Target, an archaeal NIPSNAP domain-containing protein: MAMYMLYKTTAKSSKEMDDLRVQFQEIYKRHNVDIVGFWTNADAEKEFFYMSRYENEGDYKRKVEELHSDEEYKRLTSKVKEARMDFQSTRLIPKWVAE

Starting nanobody binder, numbered sequentially along its chain: QVQLVESGGGLVQAGDSLRLSCAASGLDISDFDMGWFRQAPGREREFVASISDSGIPRYGTDSVKGRFAISRDNAKNTMYLQMNSLKPEDTAVYYCAATDPFLSKNFYIYWGQGTQVTVSS

The predicted pose of the binder on its target:
């Protein structure tokens, strides 16, 4: 069963977080992490959202292991933790997903 | 390839202390939030304690807080749970667990096989 993770990050600086986001997209690409989308709250520019999709829990675990073997991932996660004020994640189970 | 192995469980008397260990291999716990959960027969798994990748502890209930202490030793890649003033209601299988705090806040993806703690009256 496909597994979705919705992430919300509240940034200290929207420009700084957007710069970091761009760098993370390259890491996600090289590990084939399926990013459904990346958004900001239209009424709160410091609120960032993104959603990842995994084929199942096993796929999620494999992707976590791949990311932790990537030194640039480790470096960037450290920077994002310093650049954010808050972080939330929600595991979603699909009931219906548009094509 | 990731393994979490609990140890230190056993049979003790009420009022005794035990220290549980969770040895990790296949991951560097310095990058992970670590947690302890427990499950008694016929009951749902219960959150006991967690410790963030930066060392900030959290505890599940007021009864656990003040009696149990979670800690981590990143150099040994091991997490601990010090359990003091044990009570019969603490009897359970204790599991260690891990999650990447960048990708999840409360969804633990790696689990150990558990260690039995039995507290007799």
């Amino acid at each position: 069963m496909a597994m979705y993770m919705l992430y919300k990050t509240t940034a200290k600086s929207s420009k700084e977080m957007d710069d970091l986001r761009v760098q993370f997209q390259e890491i996600y690409k090289r590990h084939n992490v399926d990013i459904v989308g990346f958004w900001t709250n239209a009424d709160a520019e410091k609120e960032f959202f993104y959603m990842s999709r995994y084929e199942n829990e096993g796929d999620y675990k494999r992707k976590v292991e791949e990311l932790h073997s990537d030194e640039e991932y480790k470096r960037l996660t450290s920077k994002v933790k310093e650049a954010r004020m808050d972080f939330q994640s929600t595991r979603l189970i699909p009931k219906w997903v548009a094509e | 390839q990731v393994q979490l192995v609990e140890s230190g469980g056993g049979l003790v008397q009420a009022g005794d202390s035990l220290r549980l260990s969770c040895a990790a291999s296949g991951l560097d716990i310095s990058d992970f939030d670590m947690g302890w959960f427990r499950q008694a027969p016929g009951r749902e798994r219960e959150f006991v304690a967690s410790i963030s990748d930066s060392g900030i502890p959290r505890y599940g209930t007021d009864s656990v807080k003040g009696r149990f202490a979670i800690s981590r030793d990143n150099a040994k890649n091991t997490m601990y749970l010090q359990m003091n003033s044990l009570k019969p209601e603490d009897t359970a299988v204790y599991y260690c667990a891990a999650t990447d705090p960048f990708l999840s806040k409360n969804f633990y993806i790696y689990w150990g096989q558990g260690t039995q703690v039995t507290v007799s009256s």

All structures and binding effects here come from computation, not experiment.

## Mutant 1

The binder swaps are Asp100 to Leu, Lys105 to Ile and Tyr110 to Glu, all in CDR3. On the target, Asp100 hydrogen-bonds to His68 and Tyr73, Lys105 to Phe87 and Ser89, and Tyr110 to Lys61 and Glu65. With these swaps in place, predicted binding falls. No reliable pose emerges, but lost side-chain hydrogen bonds are a plausible cost. The starting sequence remains the working design.

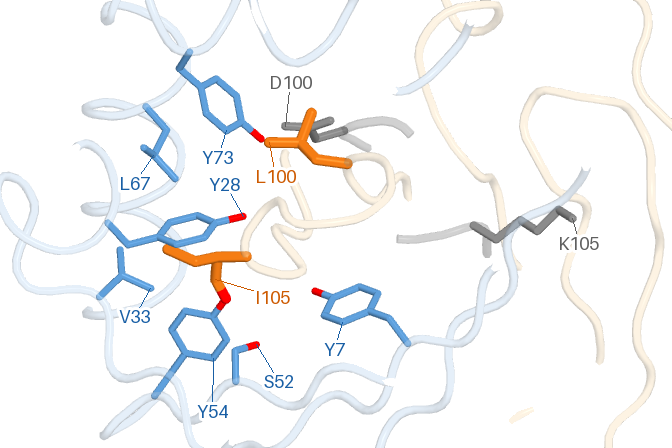
Binder Asp100 to Leu and Lys105 to Ile, old side chains gray and new ones orange, with target residues including Tyr7, Leu67 and Tyr73 in blue. Here and below, any dashes link polar atoms that lie close in one sampled model; the discussion ignores those that don't recur across predictions.

## Mutant 2

CDR3 takes Ser104 to Thr and Tyr110 to His. Ser104 grazes target Met5, Tyr60 and their neighbours, while Tyr110 lies against target Lys61. Carrying both, the binder is expected to attach less firmly. Its placement is uncertain; the shorter histidine may miss tyrosine's hydrogen-bond partners.

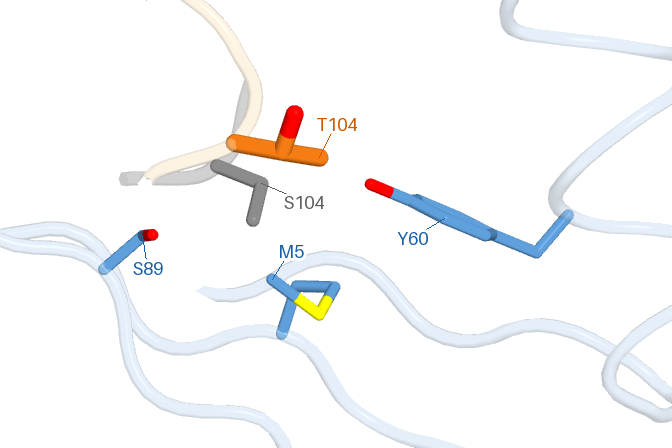
Binder Ser104 to Thr, with target Met5, Tyr60 and Ser89.

## Mutant 3

Asp33 to Asn in CDR1 joins Ser104 to Gly and Lys105 to Ala. Of these binder residues, only Lys105 hydrogen-bonds to the target. The mutant is predicted to underperform the working design. Its contacts are unresolved, though trimming adjacent side chains could leave CDR3 too flexible.

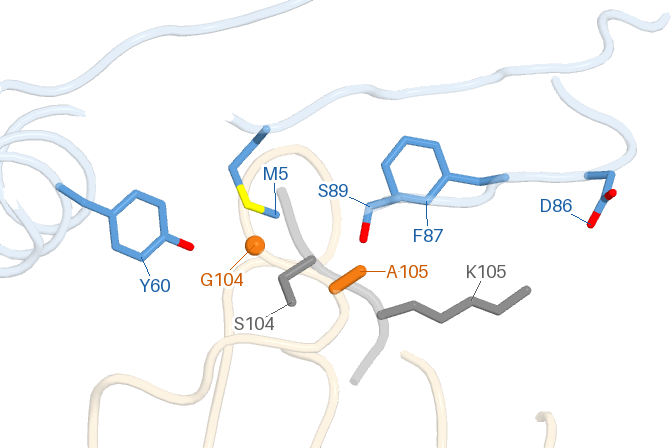
Binder Ser104 to Gly and Lys105 to Ala, with target Met5, Phe87 and Ser89.

## Mutant 4

CDR3 receives Asp100 to Ala, Pro101 to Asp and Phe102 to Leu. Asp100 bonds to target His68 and Tyr73, Pro101 brushes target Arg84 and Phe87, and Phe102 nestles among target Phe24, Tyr73, Thr77 and Val80. Judged against the working design, the modelled hold is looser. Without a dependable pose, losing aspartate's bonds and proline's stiffness is only a possible cause.

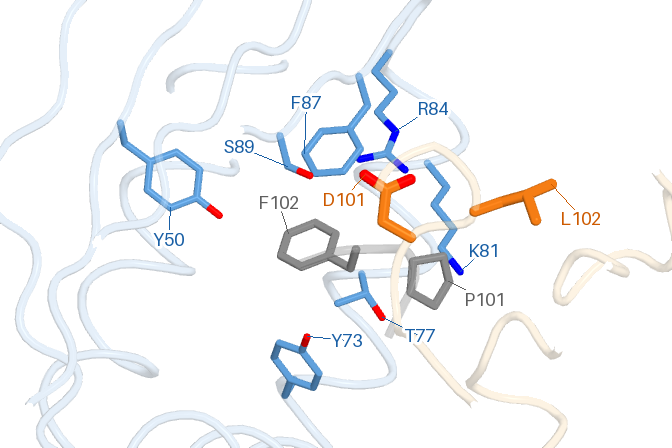
Binder Phe102 to Leu and Pro101 to Asp, overlaid on the earlier pose, with target Tyr73, Thr77 and Arg84.

## Mutant 5

The CDR3 swaps are Leu103 to Ile and Ser104 to Gly. The Leu103 backbone hydrogen-bonds to target Tyr7, and Ser104 makes only glancing contact. With the pair in place, computed binding falls. No clear arrangement results; a branch close to the backbone beside a flexible glycine might disturb the Tyr7 bond.

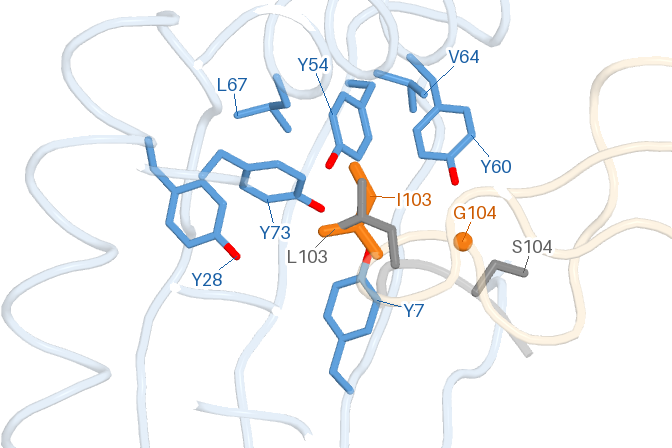
Binder Leu103 to Ile and Ser104 to Gly, with target Tyr7, Tyr28 and Tyr60.

## Mutant 6

This mutant combines Leu103 to Tyr, Ser104 to His and Tyr110 to Ile. On the target, Leu103 bonds to Tyr7, Ser104 skims the same region, and Tyr110 engages Lys61 and Glu65. So changed, the binder is predicted to attach less firmly. The pose is unsettled, but the new rings may crowd the loop, and isoleucine lacks tyrosine's hydroxyl.

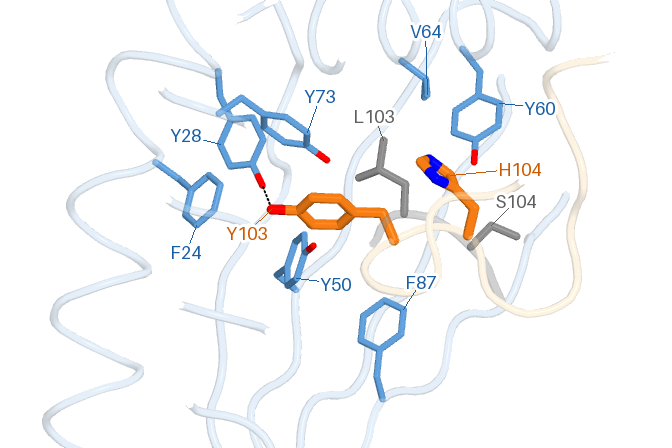
Binder Leu103 to Tyr and Ser104 to His, with target Tyr28, Tyr60 and Phe87.

## Mutant 7

Phe32 to Val in CDR1 accompanies Ile109 to Glu in CDR3. Phe32 rests on target Val64 and His68, and Ile109 on target Tyr60, Lys61 and Val64. This binder underperforms the working design in the prediction. New contacts cannot be assigned, but a smaller side chain and a charge probably cover this partly nonpolar helix face poorly.

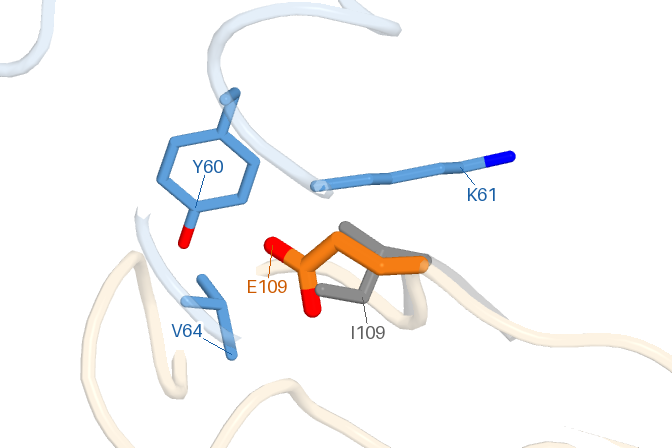
Binder Ile109 to Glu, overlaid on the earlier pose, with target Tyr60, Lys61 and Val64.

## Mutant 8

The binder takes Asp31 to Asn and Ile109 to Arg. Asp31, in CDR1, touches target His68 and forms a salt bridge with target Lys74; Ile109 lies against target Lys61. The predicted hold is looser than the working design's. The geometry is unclear, although arginine could be repelled by that nearby Lys61.

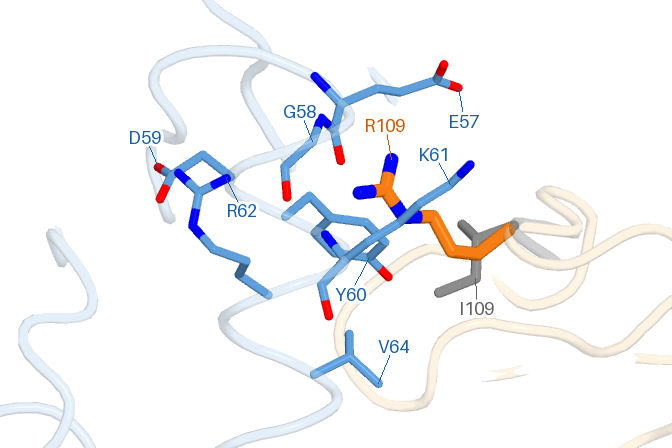
Binder Ile109 to Arg, overlaid on the earlier pose, with target Glu57, Tyr60 and Lys61.

## Mutant 9

CDR3 takes Phe102 to Trp and Phe107 to Leu. Phe102 sits by target Tyr73 and Val80, while Phe107 contacts target Met3, Glu57, Tyr60 and Arg91. With both in place, predicted binding falls. No trustworthy pose is available; tryptophan may be too bulky, or leucine too small to replace a flat ring.

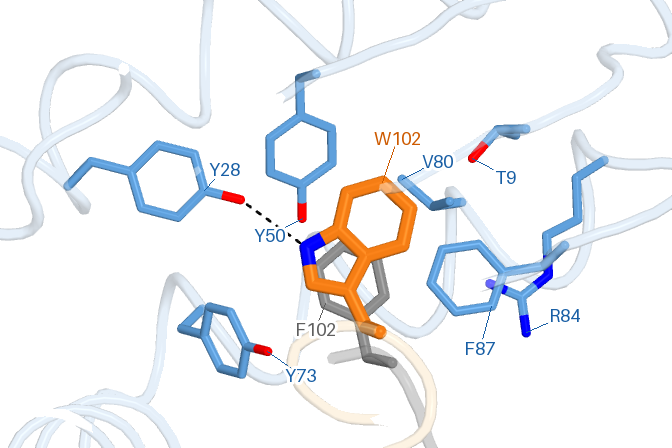
Binder Phe102 to Trp, with target Tyr73, Val80 and Arg84.

## Mutant 10

Asp53 to Leu in CDR2 comes with Asp100 to Phe. Asp53 pairs with target Lys81, and Asp100 bonds to target His68 and Tyr73. Carrying these swaps, the binder is expected to attach less firmly. Its position is undetermined, but neither nonpolar side chain can make those polar links, which likely matters.

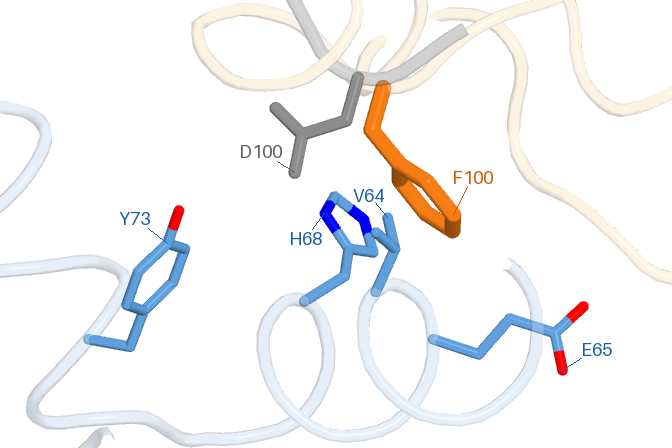
Binder Asp100 to Phe, with target Val64, Glu65, His68 and Tyr73.

## Mutant 11

The binder swaps are Phe102 to Tyr and Leu103 to Phe. Phe102 leans on the target helix around Thr77, and the Leu103 backbone bonds to target Tyr7. The mutant is computed to underperform the working design. Added bulk may fit poorly here, though there is no settled structure to show it.

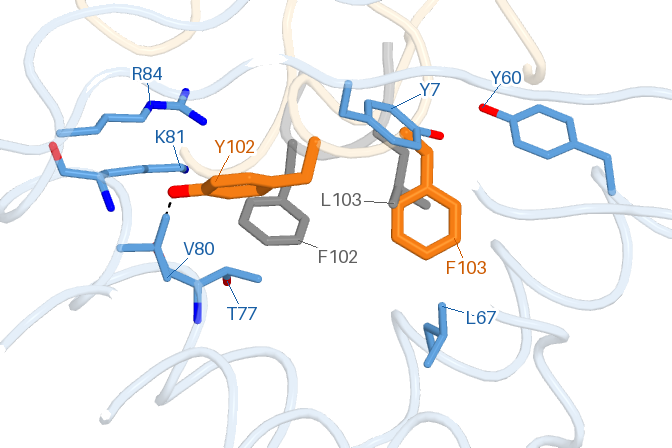
Binder Leu103 to Phe and Phe102 to Tyr, with target Tyr7, Thr77 and Arg84.

## Mutant 12

This binder carries Asp31 to His, Phe102 to Trp and Tyr110 to Ile. The old residues' target partners include Lys74, Val80 and Glu65, respectively. Against the working design, the modelled hold is looser. Contacts are unresolved. Both Trp102 and Ile110 appear in earlier unfavourable mutants, but never alone, so neither can be singled out.

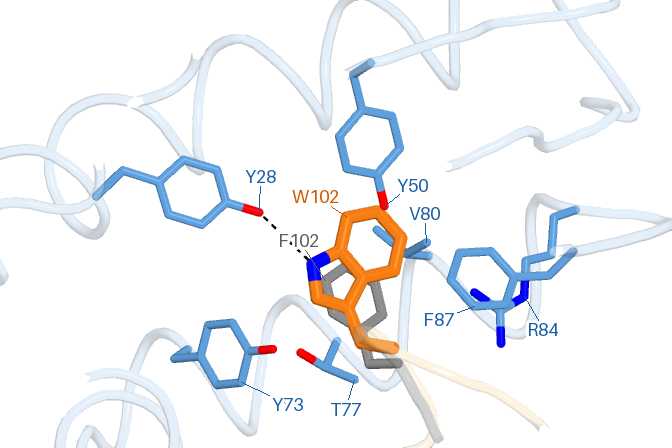
Binder Phe102 to Trp, with target Tyr73, Thr77 and Val80.

## Mutant 13

Ser54 to Asp in CDR2 joins Phe102 to Asn and Leu103 to Gln. Ser54 has no lasting target contact, Phe102 meets target Phe24, Tyr73, Thr77 and Val80, and Leu103 bonds to target Tyr7 through its backbone. With these swaps in place, predicted binding rises, and this becomes the working design.

Gln103 keeps the backbone bond, adds hydrogen bonds to target Tyr7, Tyr28 and Tyr73, and lies against target Tyr60 and Val64. Asn102 touches target Thr77 and bonds to target Arg84, while Asp54 finds no steady partner. Binder Asp31 loses its bridge to target Lys74, and binder Phe32 leaves target Val64. The amides probably compensate by satisfying polar groups in this tyrosine-rich region, although no swap is isolated.

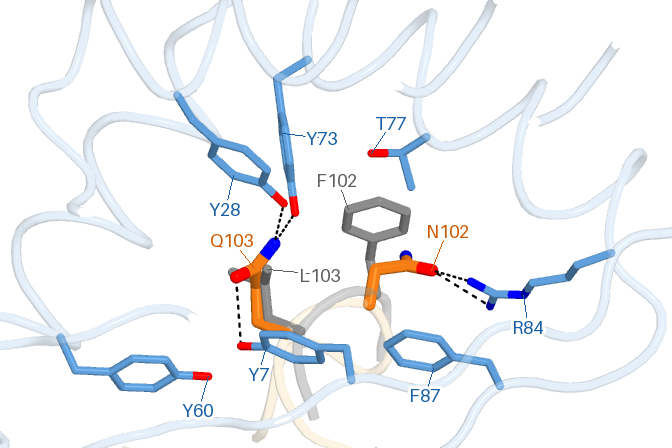
Binder Leu103 to Gln and Phe102 to Asn, with target Tyr7, Tyr28, Tyr73 and Arg84.

## Mutant 14

The binder takes Phe32 to Gln, Phe107 to Gln and Ile109 to Ser. On the target, Phe32 covers His68, Phe107 the patch around Met3, and Ile109 Tyr60 and Lys61. Carrying all three, the binder is predicted to attach far less firmly, and the swaps are dropped. No reliable pose remains, plausibly because so much nonpolar packing goes at once.

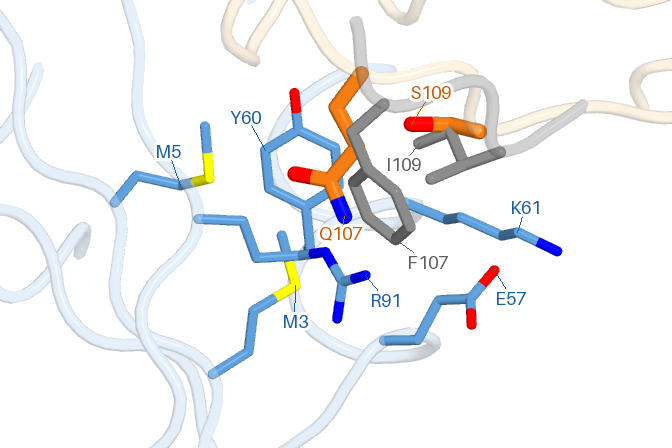
Binder Phe107 to Gln and Ile109 to Ser, overlaid on the earlier pose, with target Met3, Tyr60 and Lys61.

## Mutant 15

The binder swaps are Asp33 to Ile and Lys105 to Arg. Asp33 has no consistent target partner; Lys105 bonds to the backbone of target Phe87 and, through its own backbone, to target Ser89. The mutant is predicted to outbind the working design by a wide margin, and replaces it.

Arg105 keeps only the Ser89 bond, and Ile33 makes no steady contact. Elsewhere, binder Tyr110 gains packing and a hydrogen bond with target His68. These contacts do not readily explain so large a gain; an indirect effect on loop shape is possible.

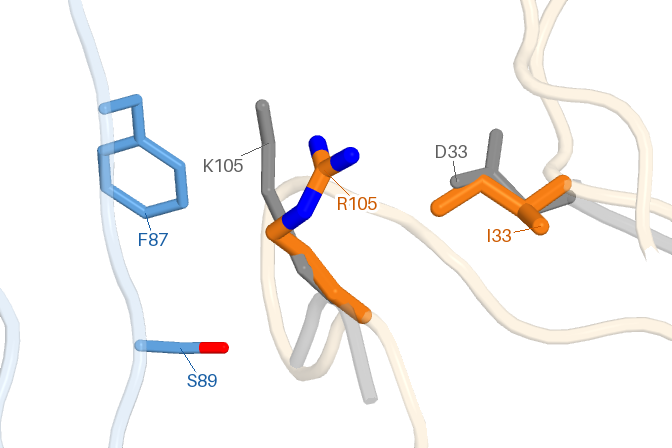
Binder Lys105 to Arg and Asp33 to Ile, with target Phe87 and Ser89.

## Mutant 16

The binder receives Asp31 to Val and Asn102 to Glu. Asp31 by now lacks a steady contact, while Asn102 touches target Thr77 and bonds to target Arg84. Judged against the working design, the computed hold is firmer, and both swaps carry forward.

Glu102 lies along target Thr77 and Lys81 and forms a salt bridge with target Arg84, whereas Val31 only grazes that lysine. An acid beside two basic residues is the likelier explanation, though the swaps are not tested separately.

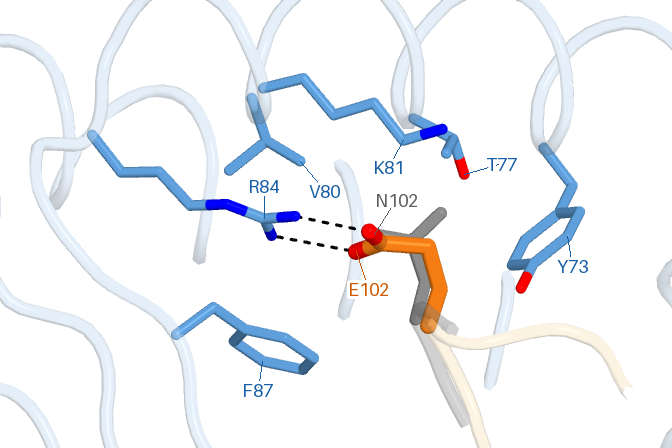
Binder Asn102 to Glu, with target Thr77, Lys81 and Arg84.

## Mutant 17

CDR3 takes Asp100 to Asn, Pro101 to Asp and Glu102 to Leu. On the target, Asp100 bonds to His68 and Tyr73, Pro101 brushes Phe87, and Glu102 pairs with Arg84. With these in place, predicted binding falls sharply, and the working design stands.

The binder shifts. Asn100 bonds to target Glu65, Asp101 to target Tyr7 and Tyr60, and the Leu102 backbone to target Arg84. Binder Asp54 gains a bridge to target Lys81, but Gln103 loses its backbone bond to target Tyr7 and Phe32 leaves target His68. The new contacts apparently cannot replace the original network.

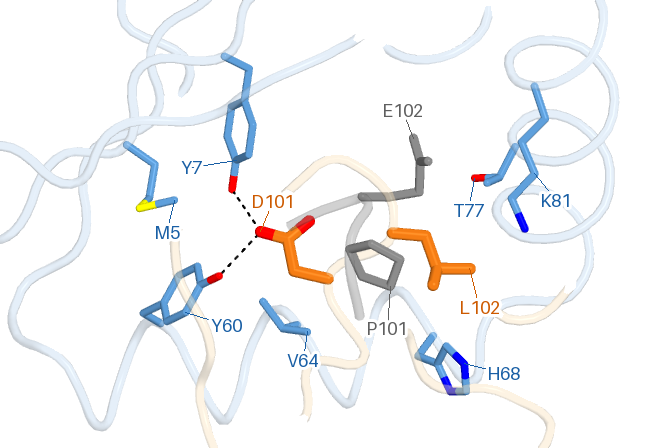
Binder Glu102 to Leu and Pro101 to Asp, with target Tyr7, Tyr60 and Thr77.

## Mutant 18

The swaps are Phe32 to Leu, Glu102 to Arg and Tyr110 to Gly. Binder Phe32 and Tyr110 both contact target His68, and Glu102 bridges to target Arg84. Carrying these, the binder is expected to attach much less firmly, so none is kept. Placement is uncertain, but arginine probably meets like charges, and His68 would lose both aromatic partners.

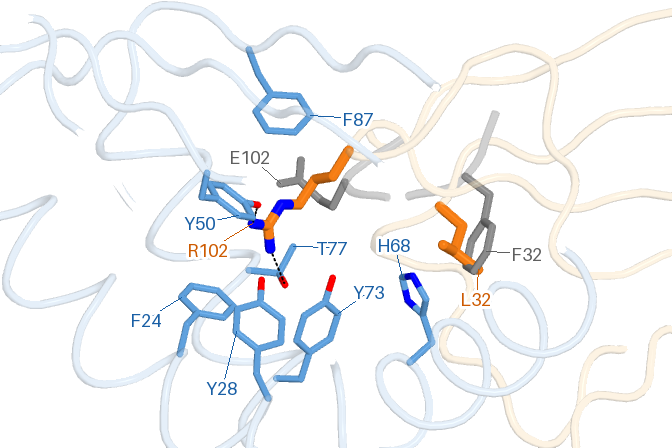
Binder Glu102 to Arg and Phe32 to Leu, with target His68, Tyr73 and Thr77.

## Mutant 19

CDR3 receives Pro101 to Met, Arg105 to Gln and Ile109 to Tyr. Pro101 and Arg105 now only skim target Phe87 and Ser89, respectively, while Ile109 fits against target Tyr60, Lys61 and Val64. This binder is predicted to fall far short of the working design and is set aside. With no clear pose, a slacker loop or crowding by tyrosine remains conjecture.

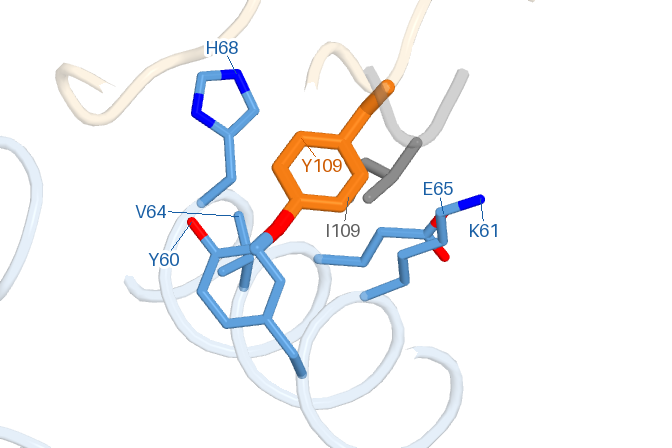
Binder Ile109 to Tyr, with target Tyr60, Lys61 and Val64.

## The resulting design

Mutant 16 is the best overall, with predicted binding far above the start. It carries Asp31 to Val, Asp33 to Ile, Ser54 to Asp, Phe102 to Glu, Leu103 to Gln and Lys105 to Arg, and its modelled interface is well defined.

Final sequence: QVQLVESGGGLVQAGDSLRLSCAASGLDISVFIMGWFRQAPGREREFVASISDDGIPRYGTDSVKGRFAISRDNAKNTMYLQMNSLKPEDTAVYYCAATDPEQSRNFYIYWGQGTQVTVSS

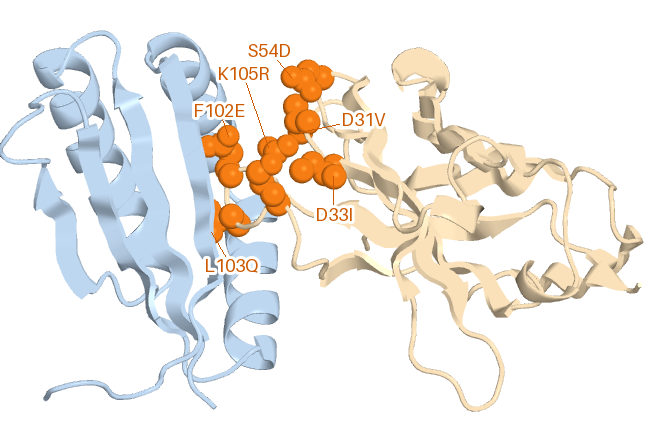
The whole final complex, target pale blue and binder pale orange, with side chains that differ from the start as orange spheres.

## What this target wants

The predictions favour a CDR3 with a polar stretch followed by hydrophobic anchors. The polar stretch has Asp100 bonding to target His68 and Tyr73, an acid at 102 facing target Lys81 and Arg84, and Gln103 among the target's tyrosines. The anchors are an aromatic ring at 107 against target Met3 and Tyr60, a compact aliphatic side chain at 109 by target Val64, and Tyr110 at target Glu65 and His68. Binder Phe32 also covers target His68, and binder Asp53 pairs with target Lys81. Binder Ile33 and Arg105 are favoured together, for unclear reasons.

The predictions disfavour mutants with bulkier rings at binder positions 102 to 104, a positive charge at 102, charged or polar side chains at 109, or the loss of Asp100 or the rings at 32, 107 and 110. Every mutant combines swaps, so these single-position preferences are inferences.